Interviewer: The target is an HPt domain-containing protein from Geoalkalibacter, possibly just one domain of it: MSSNTLPPPVDLTDLIEDLGSQKSVISSLIEQFNIDCPRYVRTLNEAICQKDGAKIEKTAHSMKSLLGIFQALQAYALAEEVEQRGRENKFEGIDALAVELNQEVERVQTYLARF

The starting binder is a nanobody: QVQLVESGGGLVQAGDSLRLSCAASGRIIYIATMAWFRQAPGKEREFVAAINTYTGKTYYADSVRGRFTISKDNAKNTVNLRMNSLKSEDTAIYYCAAKMLGWGRNVPPESVYNYWGQGTQVTVSS

Predicted structure:
């Protein structure tokens, strides 16, 4: 599947509605996301290396919360699968899943950079 | 991470007023809606009132409309619930809850609220 055929990585419609006239807050939200989300990605990769299911679950859960702000549904779905595998201590193929998640997060960050 | 702490519960008589407060701390920039839910003994948790923290728009359950007022104090990052004309039916544990930005309507199903306080007891004697 090529990037040219993918839907946009985010949908800001609900975020903008929630903010009303305070749309200037969006740049601050993106700035904080760019601090928080890469930290979670690093923590997740370390937890996967260590096969620490509880830490995988907790970190993926935190990533879902941030991704939901921008309705980054593709990244969100990948984080949800990582969370479930951490909860169940099912590590087979989780490296490949984490690579997909990281790639989709990068797509989100690249898209948000235009704001 | 957002933490919510309720205060102001207590024992009052029917007809009295009471004010609940919910203090929010942590990554509060991410919060769209703060709400109060309540749970009476033997009943399911139910929505009471909500406020969109950016627009100030308020929402109320029919059972409390006209008696309860939700408001936000931006300087203290608190949301207050002023409860007037209390009835014995208002007896419950009151929970503060918060929904993050981006997930739809300001009064969504309970399952979309990301953060919850520990609850504060309100008892109305008749």
């Amino acid at each position: 599947m090529s990037s040219n055929t993918l839907p946009p990585p985010v949908d800001l419609t609900d975020l903008i509605e929630d903010l009303g006239s305070q749309k200037s807050v969006i740049s601050s939200l993106i700035e904080q996301f760019n601090i928080d989300c890469p930290r979670y990605v690093r923590t997740l990769n370390e937890a996967i290396c260590q096969k620490d299911g509880a830490k995988i679950e907790k970190t993926a859960h935190s990533m879902k919360s941030l991704l939901g702000i921008f309705q980054a549904l593709q990244a969100y779905a990948l984080a949800e699968e990582v969370e479930q595998r951490g909860r169940e201590n099912k590590f087979e193929g989780i490296d490949a899943l984490a690579v997909e998640l990281n790639q989709e997060v990068e797509r989100v960050q690249t898209y948000l950079a235009r704001f | 991470q957002v933490q919510l702490v309720e205060s102001g519960g207590g024992l009052v008589q029917a007809g009295d007023s009471l004010r609940l407060s919910c203090a929010a701390s942590g990554r509060i920039i991410y919060i769209a809606t703060m709400a109060w839910f309540r749970q009476a003994p033997g009943k399911e948790r139910e929505f009471v009132a909500a406020i969109n923290t950016y627009t100030g728009k308020t929402y109320y359950a029919d059972s409390v409309r006209g008696r309860f007022t939700i408001s936000k104090d931006n300087a203290k990052n608190t949301v207050n619930l002023r409860m007037n004309s209390l009835k014995s039916e208002d007896t419950a544990i009151y929970y503060c809850a918060a929904k993050m930005l981006g997930w739809g309507r300001n009064v969504p199903p309970e399952s979309v609220y990301n953060y919850w306080g520990q609850g504060t007891q309100v008892t109305v004697s008749s």

Where do they meet?

Designer: On a mostly helical target surface, where hydrophobic L19, V25, L29, L66 and I69 lie alongside acidic D14, E17, D18 and D36. All three binder loops, CDR1, CDR2 and CDR3, take part. Numbering is sequential along each chain and follows no antibody scheme. Both the structures and the effect of each substitution are inferred from computer predictions, not measured.

Interviewer: What does the first round, L101P in CDR3, do?

Designer: It is predicted to improve binding and becomes the reference, the design that later substitutions build on and are compared with. Leucine lies against target L15, D18, L19 and L29, while proline keeps only L29. Contacts don't explain the gain, but proline restricts the backbone and may hold the loop in a suitable shape.

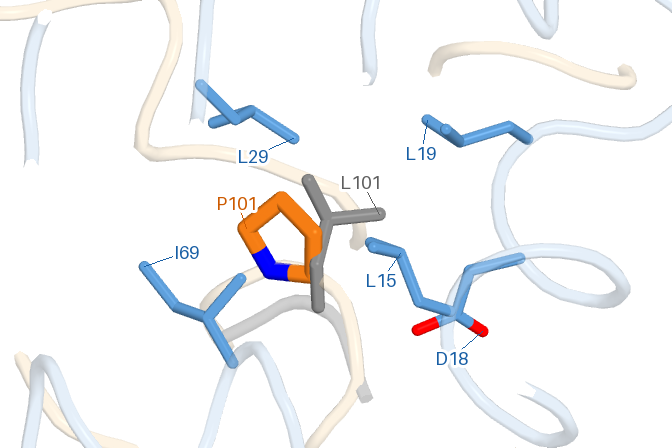
L101P near target L15, D18, L19, L29 and I69, with the old side chain gray, the new one orange and target residues blue. Dashes in these pictures mark polar contacts in a single prediction; some don't hold up in repeat predictions, and the text doesn't count them.

Interviewer: And T33S, in CDR1?

Designer: That is predicted to impair binding, so threonine stays. Neither side chain touches the target consistently. The lost methyl group may help support the loop.

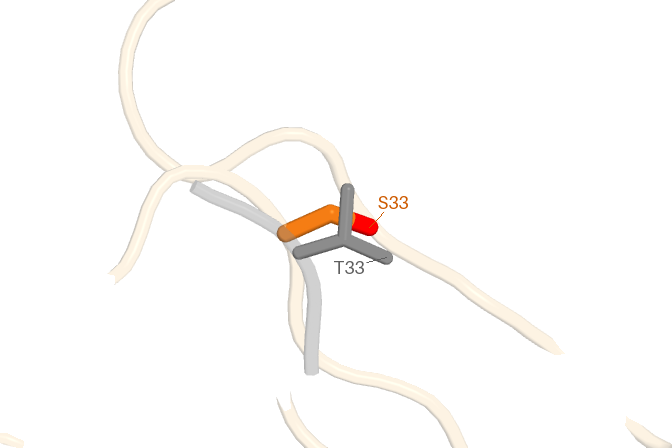
T33S, with no target residue close enough to draw.

Interviewer: What about I28T in the same loop?

Designer: Predicted binding is impaired, and isoleucine is kept. Neither residue makes a lasting target contact, so the interface offers no direct explanation.

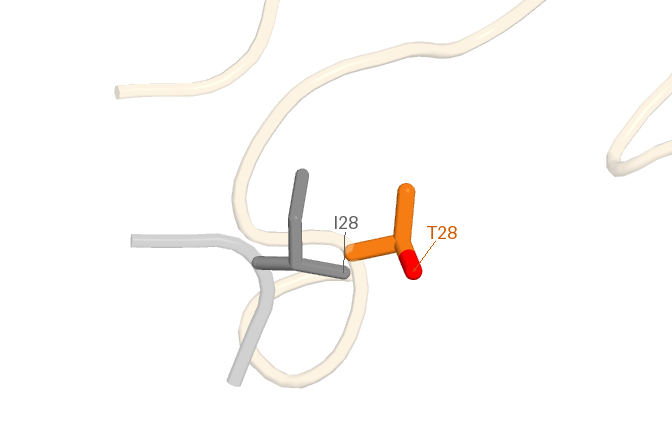
I28T, with no target residue within drawing range.

Interviewer: How does Y30S+G104R, spanning CDR1 and CDR3, fare?

Designer: The pair is predicted to impair binding greatly and is dropped. Binder Y30 nestles against target L29, Q32, L66 and I69 and hydrogen-bonds to D36, while binder G104 grazes target D14 and D18. The variant cannot be placed reliably, so its contacts are unknown. Either substitution could be responsible.

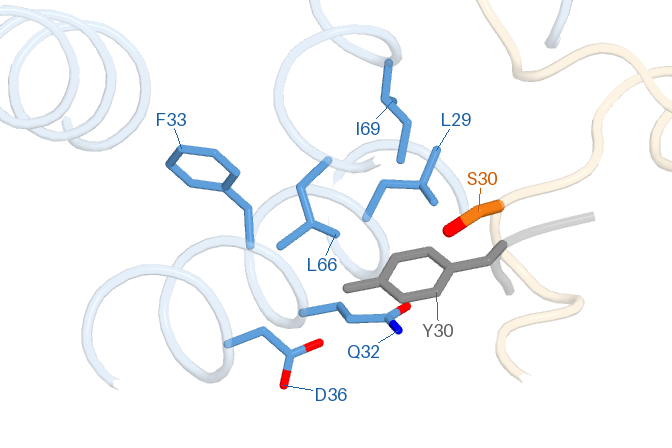
Y30S with target L29, Q32, F33, D36, L66 and I69.

Interviewer: And Y30T alone?

Designer: A large impairment is predicted, so tyrosine stays. Threonine holds none of the ring's contacts, probably because it is too short to cover that largely hydrophobic patch. New contacts from binder P101 to target L19 and binder N106 to target Q71 don't compensate.

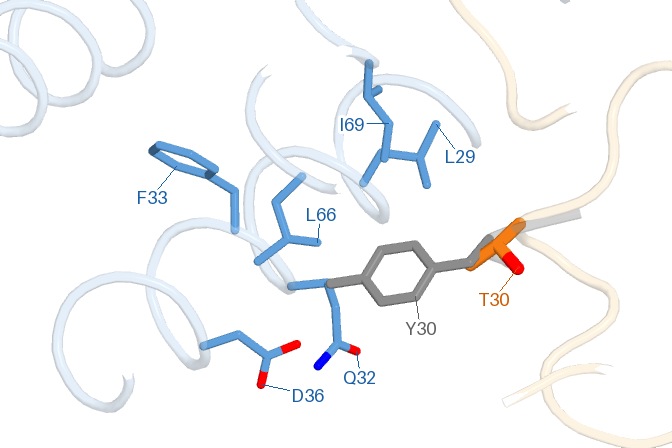
Y30T beside target L29, Q32, D36, L66 and I69.

Interviewer: What happens with R27N+G104K?

Designer: This round is predicted to impair binding, and neither change is kept. In CDR1, R27 rests on target Q32 and forms a salt bridge with D36, whereas asparagine only brushes them. The new lysine touches target D14 and forms salt bridges with E17 and D18. Those added charge pairs don't rescue the design, though the two substitutions' effects can't be separated.

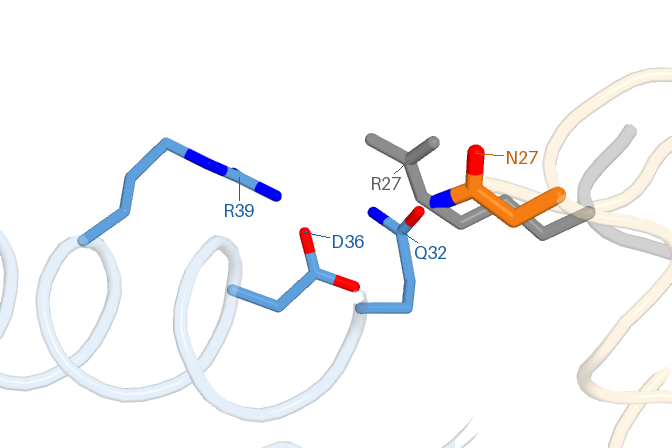
R27N with target Q32, D36 and R39.

Interviewer: What does P108G do, further along CDR3?

Designer: It is predicted to improve binding and joins L101P in the reference. Neither residue has a stable contact with the target, although binder R27 gains a hydrogen bond to target Q32. Glycine's flexibility may let the loop settle differently, an indirect effect.

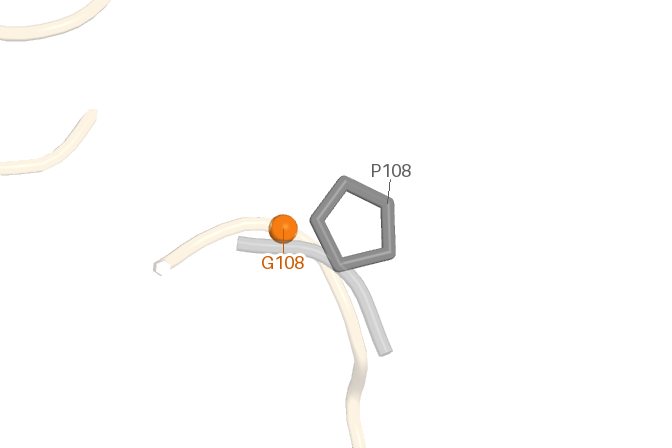
P108G, with no target residue near enough to show.

Interviewer: And W103F, also in CDR3?

Designer: The prediction is impaired binding, so tryptophan remains. It lies against target S65, G68 and Y76 and hydrogen-bonds to the S65 backbone. Phenylalanine, smaller and lacking the ring NH, loses that bond and the Y76 contact, which plausibly explains the cost. Salt bridges from binder K99 to target D18 and binder R105 to target D14 also disappear.

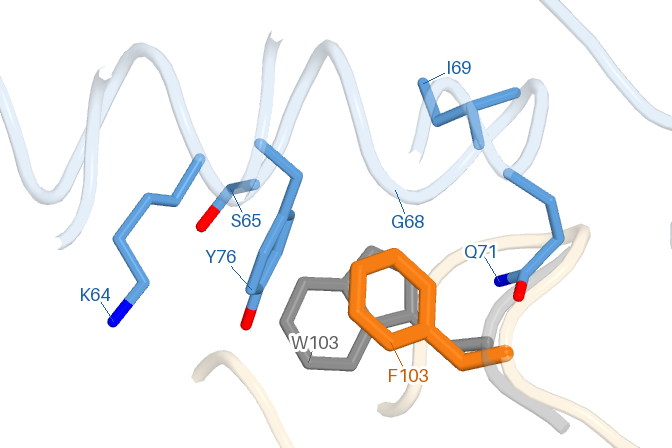
W103F among target K64, S65, G68, I69, Q71 and Y76.

Interviewer: How does I28T behave in this reference?

Designer: Predicted binding is essentially unchanged, and it isn't adopted. Again neither residue engages the target, though binder R27 loses its hydrogen bond to target Q32. The earlier penalty may depend on the surrounding sequence.

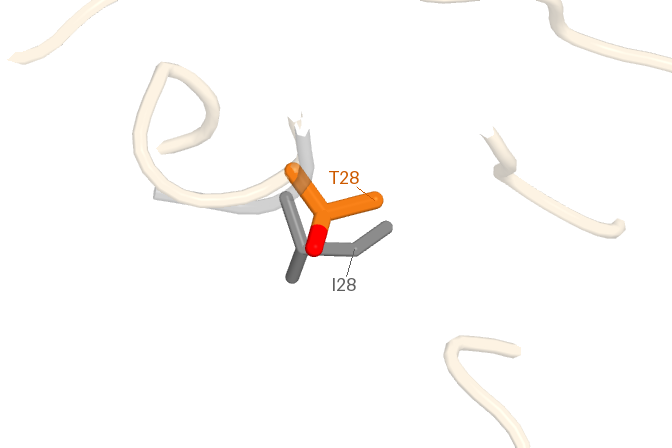
I28T, with no target residue close enough to appear.

Interviewer: What about G104Y?

Designer: It is predicted to impair binding sharply, so glycine stays. Glycine skims target D14 and D18, while tyrosine finds no steady partner. Contacts from binder I29 to target V25 and binder Y54 to target Q22 vanish too, suggesting that a ring here disturbs how the other loops sit.

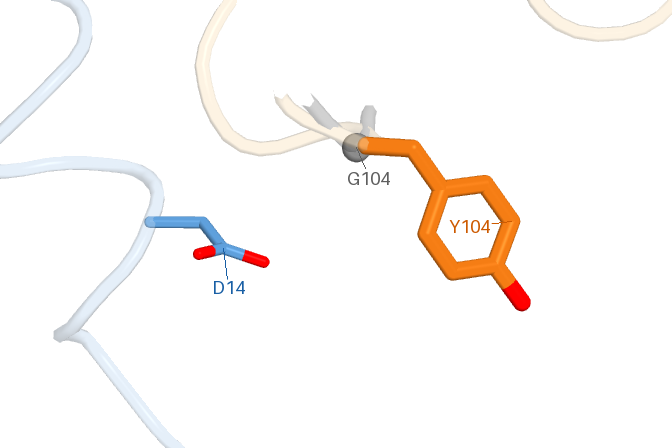
G104Y next to target D14.

Interviewer: And its neighbor, R105K?

Designer: That leaves predicted binding about level, and arginine is retained. Both residues lean on target E17, but the salt bridge moves from target D14 to E17. Either positive side chain seems to suit this acidic stretch.

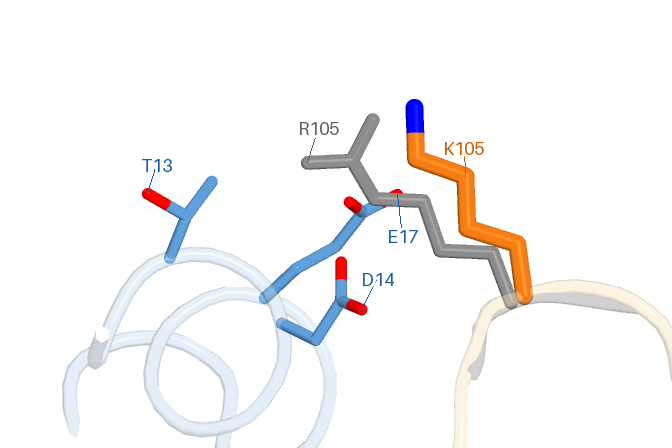
R105K with target T13, D14 and E17.

Interviewer: What comes of G102F in that loop?

Designer: Binding is predicted to be severely impaired, and the substitution is discarded. Glycine's backbone hydrogen-bonds to target D18 and Q71. Phenylalanine loses both bonds and rests on target G68, while contacts shift across all three loops. Having no side chain probably lets glycine bring its backbone close enough to bond.

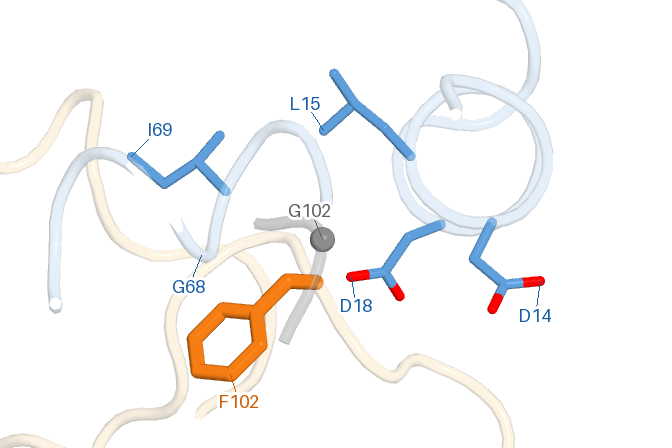
G102F among target D14, L15, D18, G68 and I69.

Interviewer: Back in CDR1, what about I29L?

Designer: It makes no clear difference to predicted binding, so the reference stands. Isoleucine touches target V25, S28 and L29, and leucine keeps the latter two. This spot appears to tolerate either hydrophobic shape.

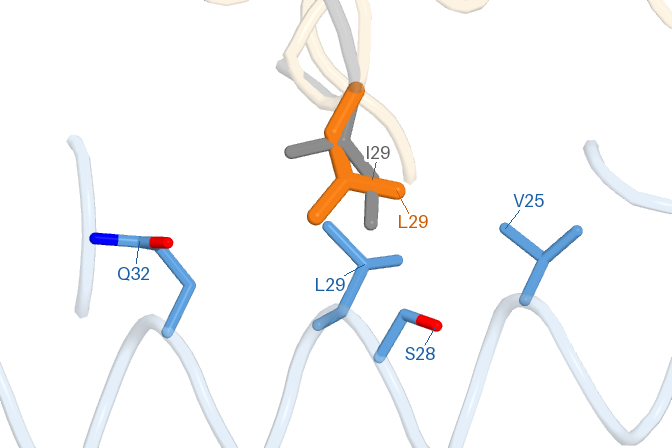
Binder I29L against target V25, S28, L29 and Q32.

Interviewer: And Y30F+P109A?

Designer: Together they are predicted to improve binding, and both enter the reference. Phenylalanine keeps the ring's contacts with target L29, Q32, L66 and I69 but gives up the hydrogen bond to D36, which therefore looks dispensable here. Position 109 in CDR3 has no lasting target contact before or after. The contacts don't account for the gain, and neither substitution can be credited alone.

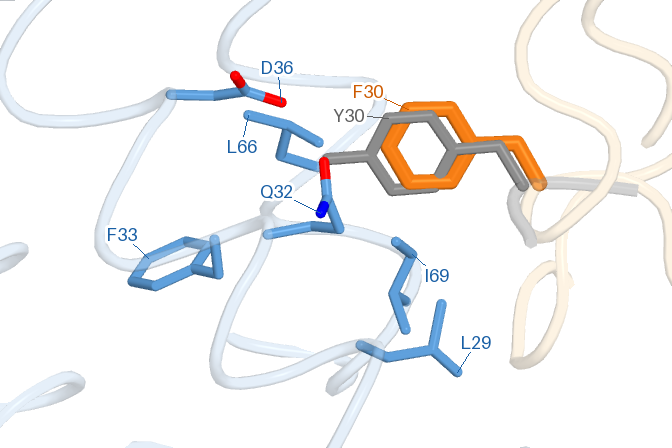
Y30F with target L29, Q32, F33, D36, L66 and I69.

Interviewer: How does Y54S+G104L turn out?

Designer: It is predicted to impair binding heavily and is set aside. In CDR2, Y54 covers target L19, Q22 and V25, with a backbone hydrogen bond to Q22, whereas serine retains only L19. Leucine at binder position 104 loses glycine's light touch on target D14 and Q71. Lost aromatic packing, added bulk in CDR3 or both could be responsible.

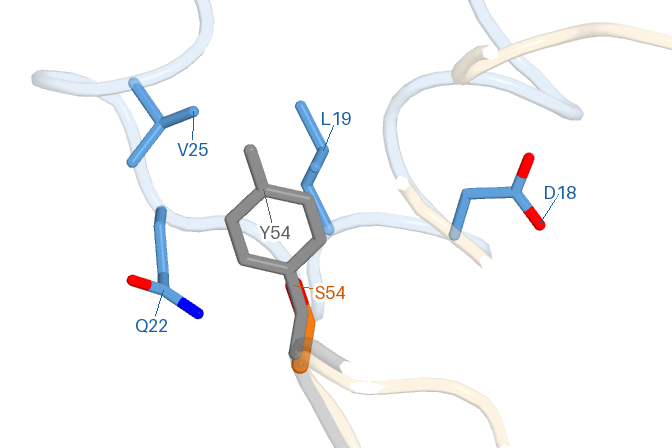
Y54S near target D18, L19, Q22 and V25.

Interviewer: What does F30V do?

Designer: A large impairment in binding is predicted, so phenylalanine stays. The ring spans target L29, Q32, L66 and I69, but valine scarcely reaches L29. Taken with threonine's result, this suggests that the position needs a ring's size and reach, and hydrophobicity alone is insufficient.

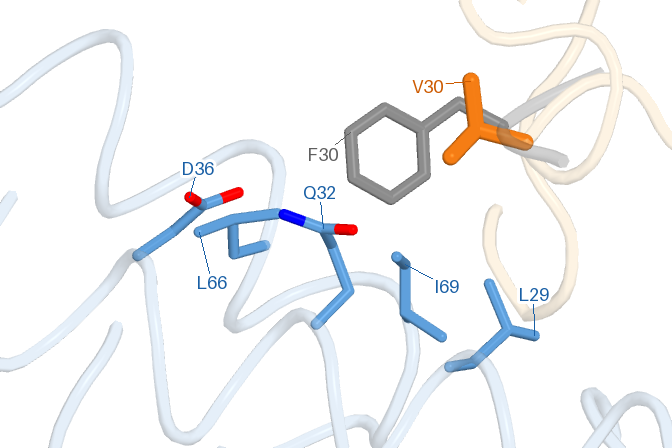
F30V beside target L29, Q32, D36, L66 and I69.

Interviewer: Which design comes out best overall?

Designer: The one carrying Y30F+L101P+P108G+P109A. It is predicted to bind far better than the start, with a confidently modelled interface. Its sequence is: QVQLVESGGGLVQAGDSLRLSCAASGRIIFIATMAWFRQAPGKEREFVAAINTYTGKTYYADSVRGRFTISKDNAKNTVNLRMNSLKSEDTAIYYCAAKMPGWGRNVGAESVYNYWGQGTQVTVSS

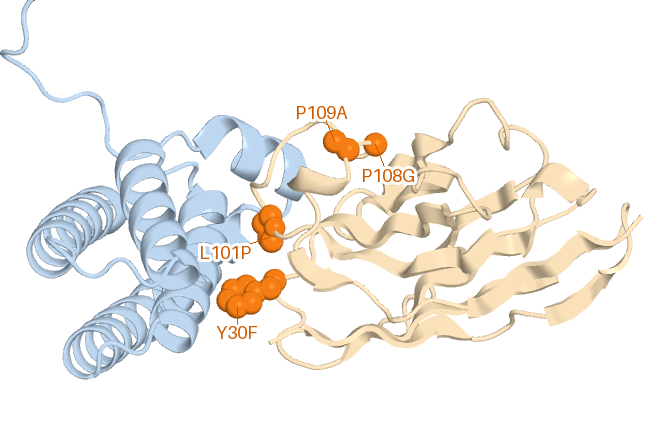
The whole final complex, with the target pale blue, the binder pale orange and side chains that differ from the start as orange spheres.

Interviewer: So what does this target want from a binder?

Designer: The predictions favor an aromatic ring at binder position 30 against target L29, L66 and I69, and tryptophan at binder 103, reaching target Y76 and the S65 backbone. In CDR3 they favor proline at 101 and glycine at 102 and 104, with the backbone of 102 bonding to target D18 and Q71. Away from the contacts, binder G108 is favored, while A109 is supported only alongside F30.

The best model also pairs binder R27 with target D36 and binder K99 with target D18, and sets binder Y54 against target L19, Q22 and V25, though no round isolates these. Binder position 29 accepts isoleucine or leucine, and 105 accepts arginine or lysine. The predictions argue against shrinking the rings at binder positions 30 and 103, putting bulky side chains at 102 or 104, and assuming that more contacts make a better design.